# Substitutions in a nanobody against a Streptomyces DUF3846 protein

The target is a DUF3846 domain-containing protein from an unclassified Streptomyces.

Target sequence: MMPEAIAPWTPRESDTVELVPTGTAWDAVRSTDRFGRAVIDRLGSRCGAVIVDGSGAVLYWLVKPGSADKWMLPQYAVSIIGANAYVAVPSVRFVSGPGLHWGIAPTPLRCLTDTELLFAAIEAETERAYGPRS

Starting nanobody, numbered sequentially along the chain: EVQLVESGGGLVQPGRSLTLSCAASGFTGRMDLVGWYRQAPGKQRELVAAIYYTEIIYADSVKGRFTISRDNAKNSIYLQMNSLRPEDTALYYCAASDDGPVLDYWGQGTQVTVSS

This is the structural model for those sequences.
Amino acid sequence: MMPEAIAPWTPRESDTVELVPTGTAWDAVRSTDRFGRAVIDRLGSRCGAVIVDGSGAVLYWLVKPGSADKWMLPQYAVSIIGANAYVAVPSVRFVSGPGLHWGIAPTPLRCLTDTELLFAAIEAETERAYGPRS
Amino acid sequence: EVQLVESGGGLVQPGRSLTLSCAASGFTGRMDLVGWYRQAPGKQRELVAAIYYTEIIYADSVKGRFTISRDNAKNSIYLQMNSLRPEDTALYYCAASDDGPVLDYWGQGTQVTVSS
Repeated sequence: MMPEAIAPWTPRESDTVELVPTGTAWDAVRSTDRFGRAVIDRLGSRCGAVIVDGSGAVLYWLVKPGSADKWMLPQYAVSIIGANAYVAVPSVRFVSGPGLHWGIAPTPLRCLTDTELLFAAIEAETERAYGPRS
Repeated sequence: EVQLVESGGGLVQPGRSLTLSCAASGFTGRMDLVGWYRQAPGKQRELVAAIYYTEIIYADSVKGRFTISRDNAKNSIYLQMNSLRPEDTALYYCAASDDGPVLDYWGQGTQVTVSS
């Protein structure tokens, strides 16, 4: 008998934000809104869900837990929100600002961004925006 | 240096009330997300209550009994706990963001024990 599959995480349909721990269903990668939108453009249809905090001018990708822990990227480009943190997640209904909302809403089939693709896109945008690393 | 210091815990009888306080210092941002979490022995840390901008979030187990509030002038966060039950026994942590939706900073906790 095959074990019953663990259901993928999905956001609540409530009217309020949900506080979700990192390290279980996903970890998060944070950037400024401007840098992150350029990275989203590089990823195109391969980009998973994106949370936008319009008030703070930052955005977040969701990645496989632990997968970004060993990234060697400049801190001015992105921050890694690994295990033992909590992230406020908007209701699936909130798809535009000015507050916390989904820039790219998750679906059951497309929520996490592939970590290797995200790394490559961030690295490429870092080089374009800031020049090659010394 | 960013610090969060909880106080107000103690031993109380079921049905009684306690107020927890959290003094925040060293934050340079707006502290857009603040909250209280608790962890009982052998259990995972769980949300009790949080404030994100103007939205207030409560765990289902505490709705109607607990009230979170903040005083921005004092950089303080409060948890009023009424009608306490033995199941509320836990180490209670204050947590806050500097900016944005991520709880980056945590206090060391204050113990609440509800026992006959």

All structures and binding outcomes described here come from computation rather than laboratory measurement.

## Round 1: L33V+P101F

The binder's Leu33, in CDR1, rests against target Leu19. Its Pro101, in CDR3, contacts target Asp53, Tyr60, Ala88 and Leu100, and shares a backbone hydrogen bond with Ala88.

The predicted verdict on L33V+P101F is reduced binding, so the starting design stays. No reliable binding arrangement emerges. Phenylalanine may be too bulky for the proline's site, although shortening residue 33 could also contribute.

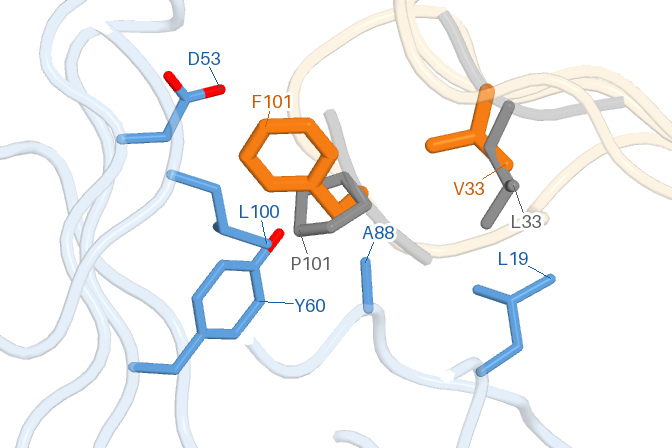
P101F and L33V near target Leu19, Tyr60 and Ala88, with old side chains in gray, new ones in orange and target residues in blue. Dashes in these pictures mark polar contacts in a single prediction; the discussion ignores those that don't recur across predictions.

## Round 2: V102L

Val102 in the binder's CDR3 nestles against target Tyr60, Ile81 and Val87.

V102L is predicted to leave the nanobody a weaker binder, and it is dropped. The variant cannot be placed on the target with confidence. Both side chains are hydrophobic, which suggests that leucine's extra length or different branching fits poorly.

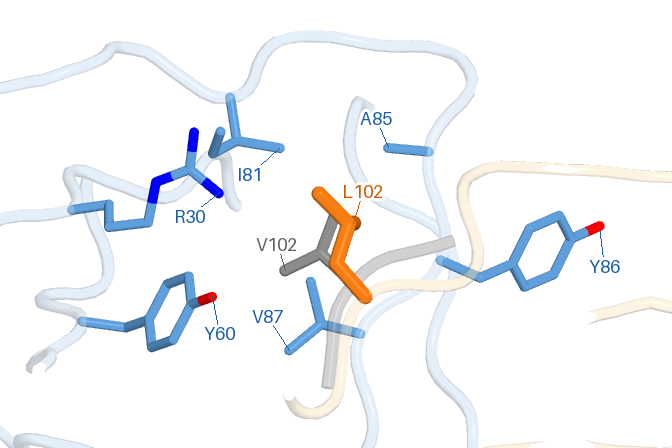
V102L beside target Tyr60, Ile81 and Val87.

## Round 3: G100K+L103I

In CDR3, the binder's Gly100 only grazes target Asp53, while its Leu103 lies against target Tyr86 and forms a backbone hydrogen bond with it.

Under G100K+L103I, computed binding is worse, and neither substitution is kept. The complex is too uncertain to assign contacts. Either the added positive charge or isoleucine's branching next to the backbone could be responsible.

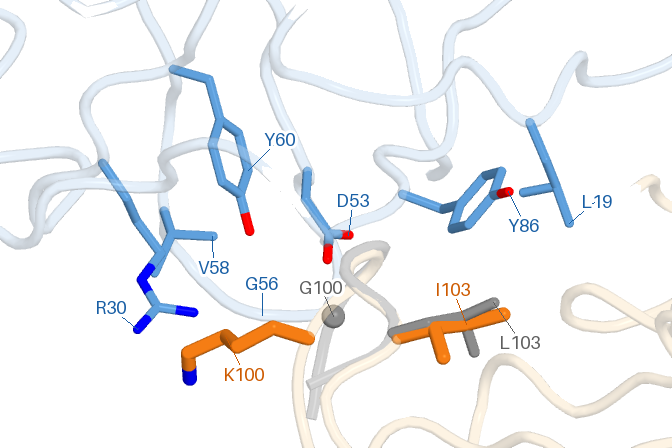
G100K and L103I with target Arg30, Asp53, Tyr60 and Tyr86.

## Round 4: Y53H+V102Y

The binder's Tyr53, in CDR2, lightly touches target Asp53 and Ser55. Its Val102 occupies the patch formed by target Tyr60, Ile81 and Val87.

The computed verdict on Y53H+V102Y is reduced binding, and the pair is set aside. No dependable structure results. A site that disfavors leucine may also lack room for tyrosine, but the histidine's effect cannot be separated out.

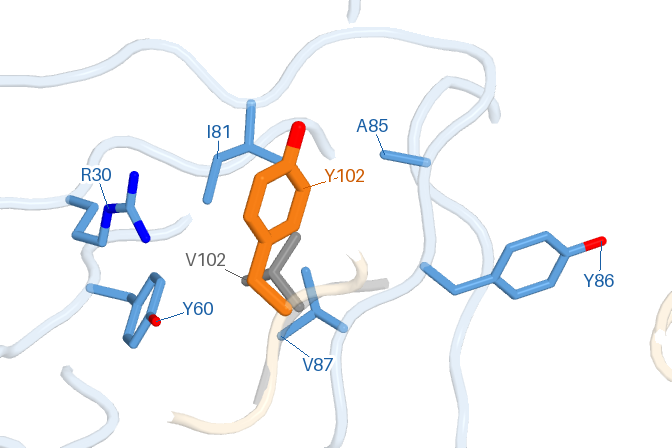
V102Y among target Tyr60, Ile81 and Val87.

## Round 5: G100K

The lysine substitution now appears alone, replacing the binder's Gly100 and its faint contact with target Asp53.

G100K yields a weaker predicted binder, so glycine stays. Again the placement is uncertain, but lysine is evidently unfavorable even without L103I. Repulsion from the nearby target Arg30 is one possible reason.

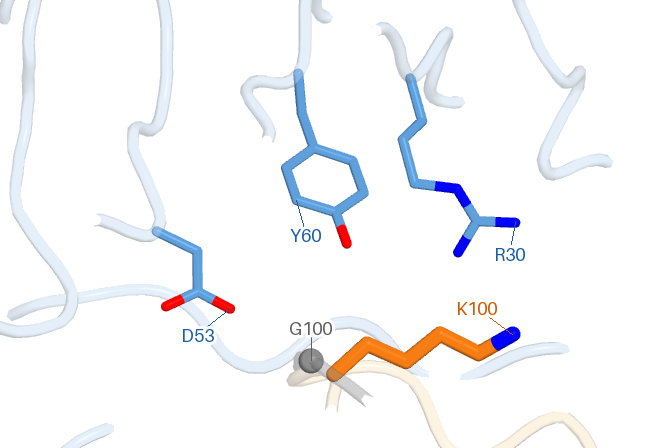
G100K near target Arg30, Asp53 and Tyr60.

## Round 6: E55F+P101Y

The binder's Glu55, in CDR2, contacts target Thr16 and hydrogen-bonds to the backbone of target Val17. Its Pro101 sits against target Asp53, Tyr60, Ala88 and Leu100.

Under E55F+P101Y, binding is expected to be worse, and the starting design stands. The model settles on no trustworthy arrangement. Phenylalanine cannot reproduce glutamate's side-chain hydrogen bond, and tyrosine may crowd position 101, so either could account for the loss.

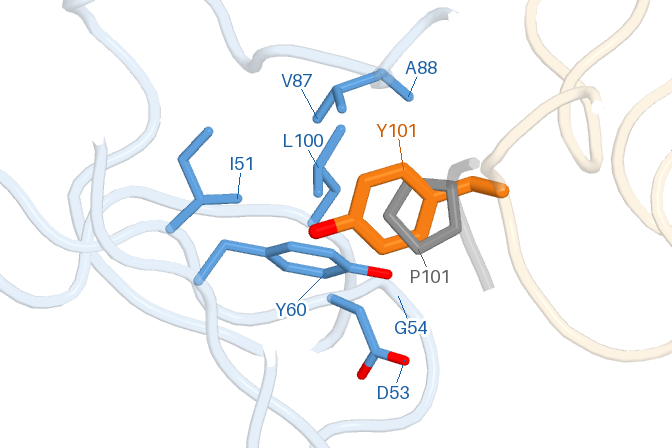
P101Y with target Asp53, Tyr60, Ala88 and Leu100.

## Round 7: R30S

The binder's own Arg30, in CDR1, makes only glancing contact with target Ser55 and Gly56.

The predicted verdict on R30S is essentially unchanged binding, and it is not adopted. Serine makes no consistent contact with the target. The arginine apparently contributes little from this peripheral position.

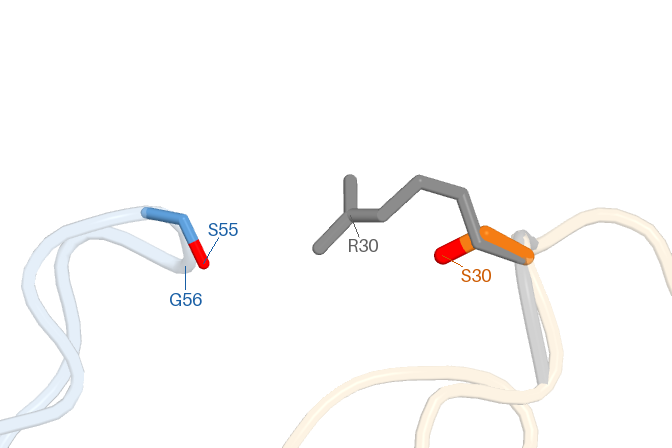
R30S beside target Ser55 and Gly56.

## Round 8: V102F

Phenylalanine replaces the binder's Val102, which contacts target Tyr60, Ile81 and Val87.

V102F leaves the nanobody a weaker binder in the prediction, so valine remains. No convincing complex forms in the model. Together with V102L, this suggests that the patch has little room for added hydrophobic bulk.

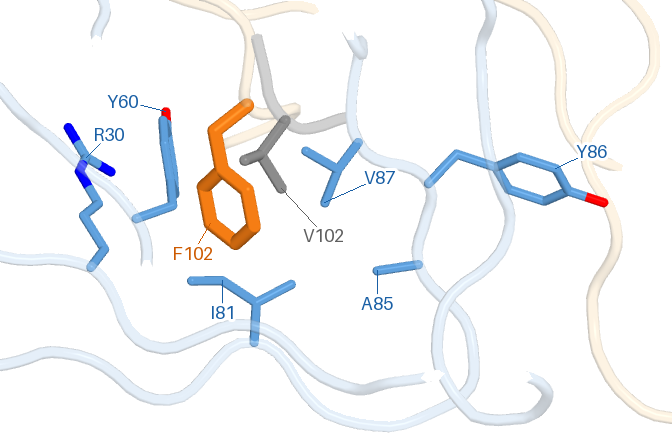
V102F next to target Tyr60, Ile81 and Val87.

## Round 9: Y52L

Tyr52 in the binder's CDR2 lies against target Val17 and Leu100.

Under Y52L, predicted binding is better, and this variant becomes the best design so far. Leu52 keeps the Val17 contact but gives up Leu100. Binder Tyr53 gains a hydrogen bond to target Asp53, and binder Asp32 no longer sits close to that same negative charge. The smaller side chain may let the loops settle more favorably, outweighing the loss of a salt bridge between binder Asp104 and target Arg30.

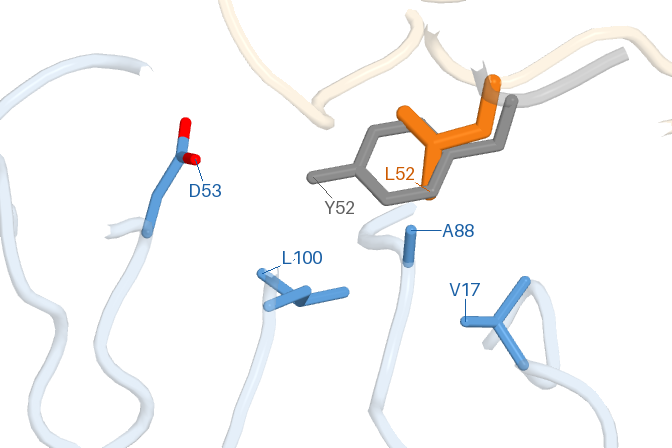
Y52L with target Val17, Asp53 and Leu100.

## Round 10: D99G+P101A

In CDR3, the binder's Asp99 brushes target Arg30. Its Pro101 contacts target Asp53, Tyr60, Ala88 and Leu100, with a backbone hydrogen bond to Ala88.

The computed verdict on D99G+P101A is greatly improved binding, and both substitutions join Y52L. Gly99 still only brushes Arg30, while Ala101 keeps the hydrogen bond without proline's packing. Binder Val102 gains contact with target Ile81, and binder Tyr37 loses contact with target Leu19. Smaller, less constrained residues may help the loop seat itself, though neither substitution can be credited alone.

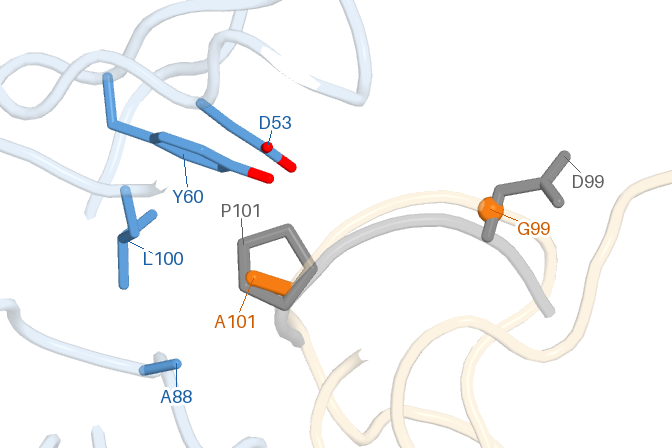
P101A and D99G with target Asp53, Tyr60, Ala88 and Leu100.

## Round 11: L52W+G99L

The binder's Leu52 rests on target Val17, and its Gly99 scarcely reaches target Arg30.

L52W+G99L is predicted to leave a much weaker binder than the best design so far, and it is discarded. Trp52 contacts target Val17 and Leu100, and Leu99 meets target Gly56. Although other contacts also appear, binder Tyr53, Glu55 and Leu103 lose packing, and binder Asp32 again approaches the like-charged target Asp53. Bulk at either position may shift the binder enough to disturb the wider interface.

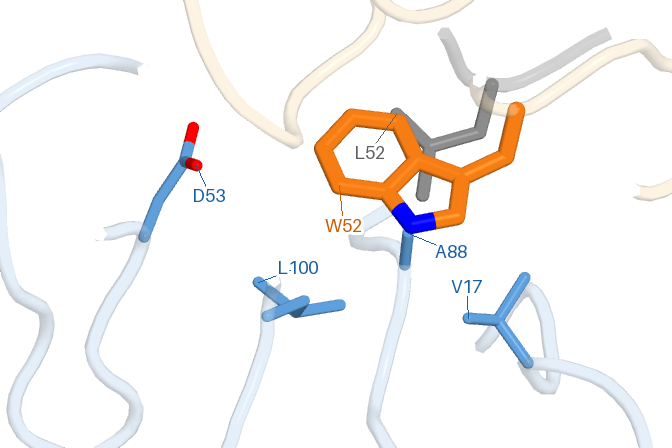
L52W near target Val17, Asp53 and Leu100.

## Round 12: L33I

The binder's Leu33, in contact with target Leu19, is exchanged for its isomer.

Under L33I, modelled binding is worse, so leucine is retained. Ile33 contacts target Ala88 instead. Binder Leu47 also loses target Leu19, which binder Leu52 now touches, and binder Asp32 comes close to target Asp53. Moving a branch point seems sufficient to rearrange this hydrophobic cluster and bring like charges together.

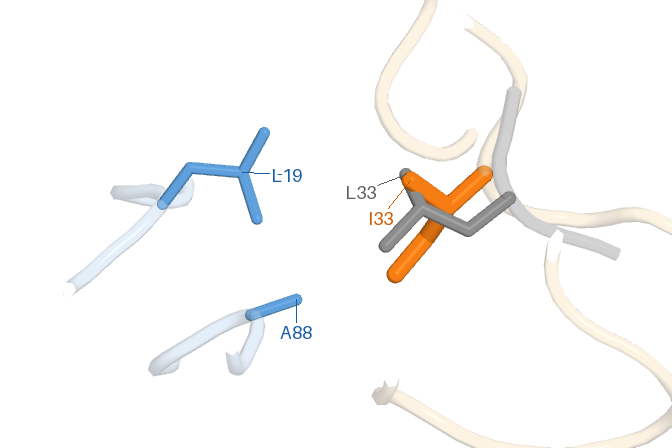
L33I with target Leu19 and Ala88.

## Round 13: E55D+V102I

The binder's Glu55 lies against target Val17 and hydrogen-bonds to its backbone. Binder Val102 contacts target Tyr60, Ile81 and Val87.

The predicted verdict on E55D+V102I is reduced binding, and neither is carried forward. Asp55 has no lasting target contact. Ile102 keeps Tyr60 and Ile81 but trades Val87 for target Arg30. Aspartate is probably too short to reach Val17, although the altered fit at position 102 may matter as well.

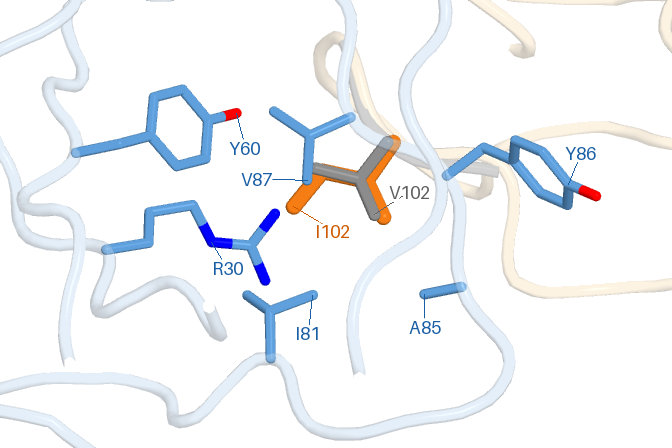
V102I among target Arg30, Tyr60, Ile81 and Val87.

## Round 14: E55D+L103F

The binder's Glu55, hydrogen-bonded to target Val17, is shortened again. Phenylalanine also replaces binder Leu103, which both packs and pairs backbones with target Tyr86.

E55D+L103F leaves a far weaker predicted binder and is rejected. Asp55 hardly reaches Val17. Phe103 preserves the backbone hydrogen bond but leans on target Leu19 instead of Tyr86. The larger drop than in round 13 hints that Tyr86 packing matters, though L103F is not tested alone.

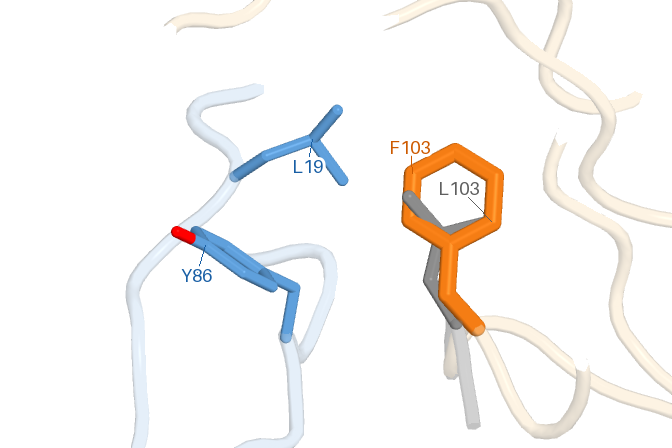
L103F beside target Leu19 and Tyr86.

## Round 15: I57E

In the best design so far, Ile57 of CDR2 sits against target Val17.

Under I57E, computed binding is much worse, and isoleucine stays. Glu57 only skims target Thr16 and Val17, while binder Glu55 loses both its packing and its hydrogen bond with Val17. The likely cost is the loss of hydrophobic support, perhaps compounded by placing a second negative charge near Glu55.

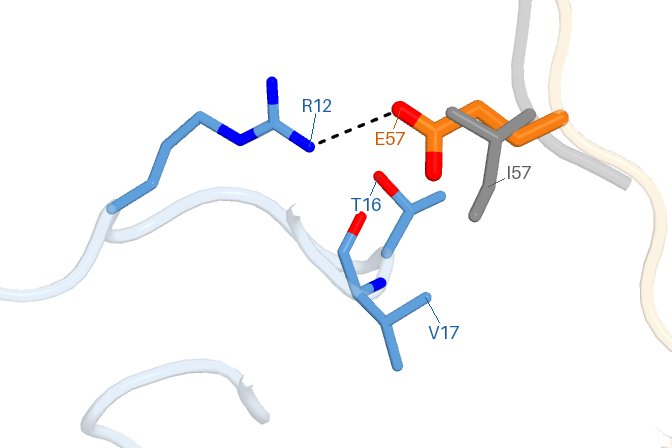
I57E near target Arg12, Thr16 and Val17.

## Round 16: G100Y

The binder's Gly100 now makes marginal contact with target Asp53 and Tyr60.

The verdict on G100Y is roughly unchanged predicted binding, so glycine is kept. Tyr100 lies against target Arg30 and Val58, and binder Tyr37 regains target Leu19, but these contacts bring no clear benefit. Tolerance of a large ring suggests that lysine's earlier difficulty involves charge more than size, although the surrounding sequence differs.

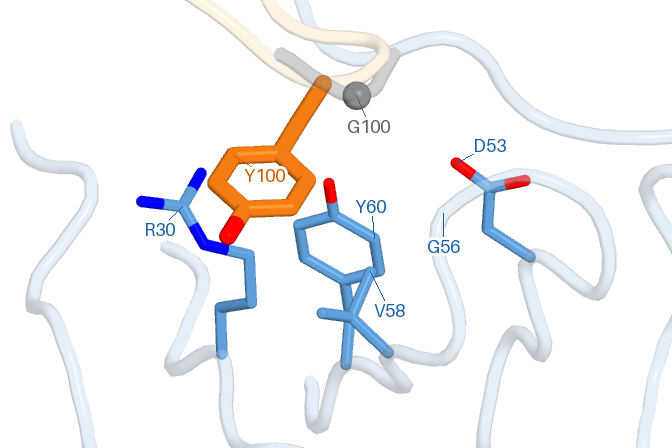
G100Y with target Arg30, Asp53, Val58 and Tyr60.

## Round 17: I57A

Alanine trims the binder's Ile57, which contacts target Val17, to a methyl side chain.

I57A is expected to leave a much weaker binder, and it is not retained. Ala57 touches target Thr16 instead, and binder Glu55 again loses its hydrogen bond to Val17. Since neutral alanine and charged glutamate both fare badly, the missing hydrophobic bulk is the simplest shared explanation.

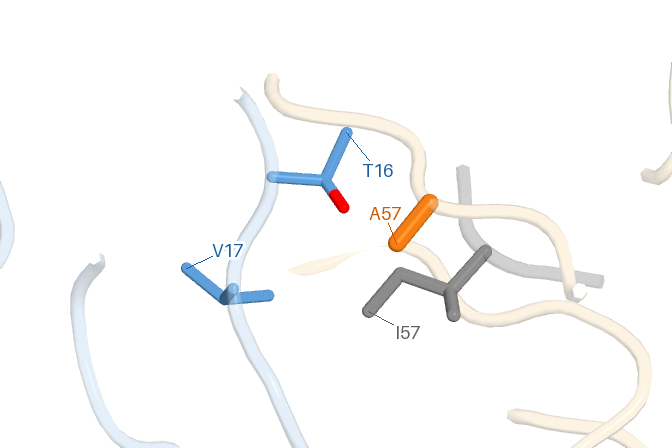
I57A beside target Thr16 and Val17.

## Round 18: D104E

The binder's Asp104, in CDR3, now just grazes target Ala85, having lost its salt bridge to target Arg30 in round 9.

Under D104E, predicted binding is better, and the substitution is kept. Glu104 forms a salt bridge with target Arg30, while binder Val102 loses contact with target Ile81. The extra methylene group probably gives the same negative charge the reach it needs.

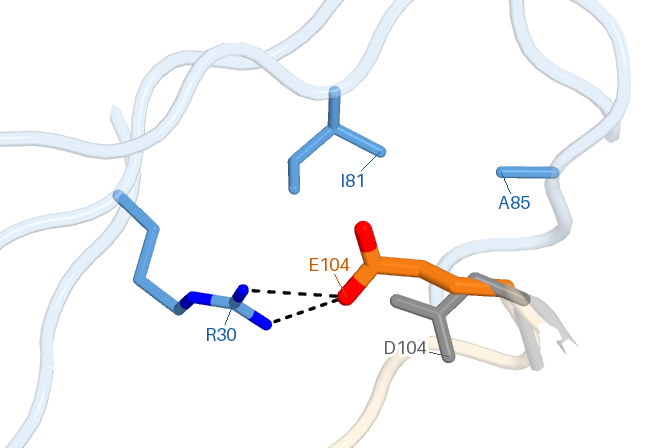
D104E with target Arg30, Ile81 and Ala85.

## The resulting design and the target's preferences

The best design overall carries Y52L+D99G+P101A+D104E. It is predicted to bind far better than the starting nanobody, and its interface is modelled with confidence.

Final sequence: EVQLVESGGGLVQPGRSLTLSCAASGFTGRMDLVGWYRQAPGKQRELVAAILYTEIIYADSVKGRFTISRDNAKNSIYLQMNSLRPEDTALYYCAASDGGAVLEYWGQGTQVTVSS

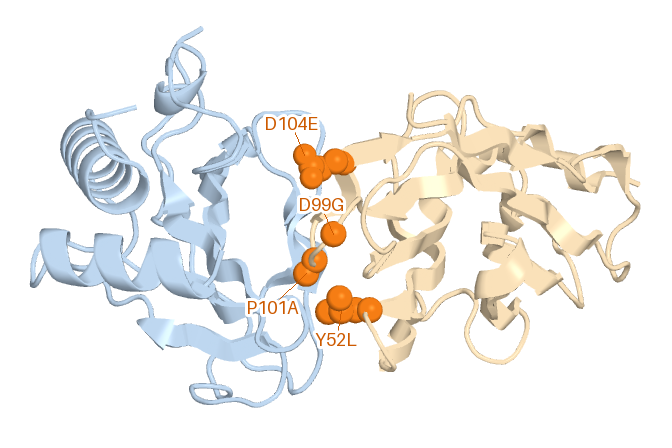
The whole final complex, with the target in pale blue, the binder in pale orange and side chains that differ from the start as orange spheres.

The predictions favor a CDR3 that pairs with the target's strand, through backbone hydrogen bonds from binder Ala101 to target Ala88 and from binder Leu103 to target Tyr86. The preferred loop combines small residues at 99 and 101, a compact valine at 102, leucine at 103, and a glutamate at 104 that reaches target Arg30. The binder's framework residues Tyr37 and Trp106 add packing around target Tyr86.

At target Val17 and Leu19, the predictions favor aliphatic binder side chains: Leu33 and framework Leu47 against Leu19, and Leu52 and especially Ile57 against Val17. Binder Glu55 also rests on Val17, while binder Tyr53 hydrogen-bonds to target Asp53 and the backbone of Gly56. Binder positions 30 and 100 appear less demanding, accepting serine and tyrosine respectively.

The binder features to avoid, on these predictions, are larger side chains at 102, lysine at 100, isoleucine at 33, and a small or acidic residue at 57. Aromatic rings at 52, 101 and 103, leucine at 99 and aspartate at 55 also look unfavorable, though much of that evidence comes from paired substitutions. The favored designs preserve close hydrophobic fit and keep the binder's Asp32 away from the target's Asp53.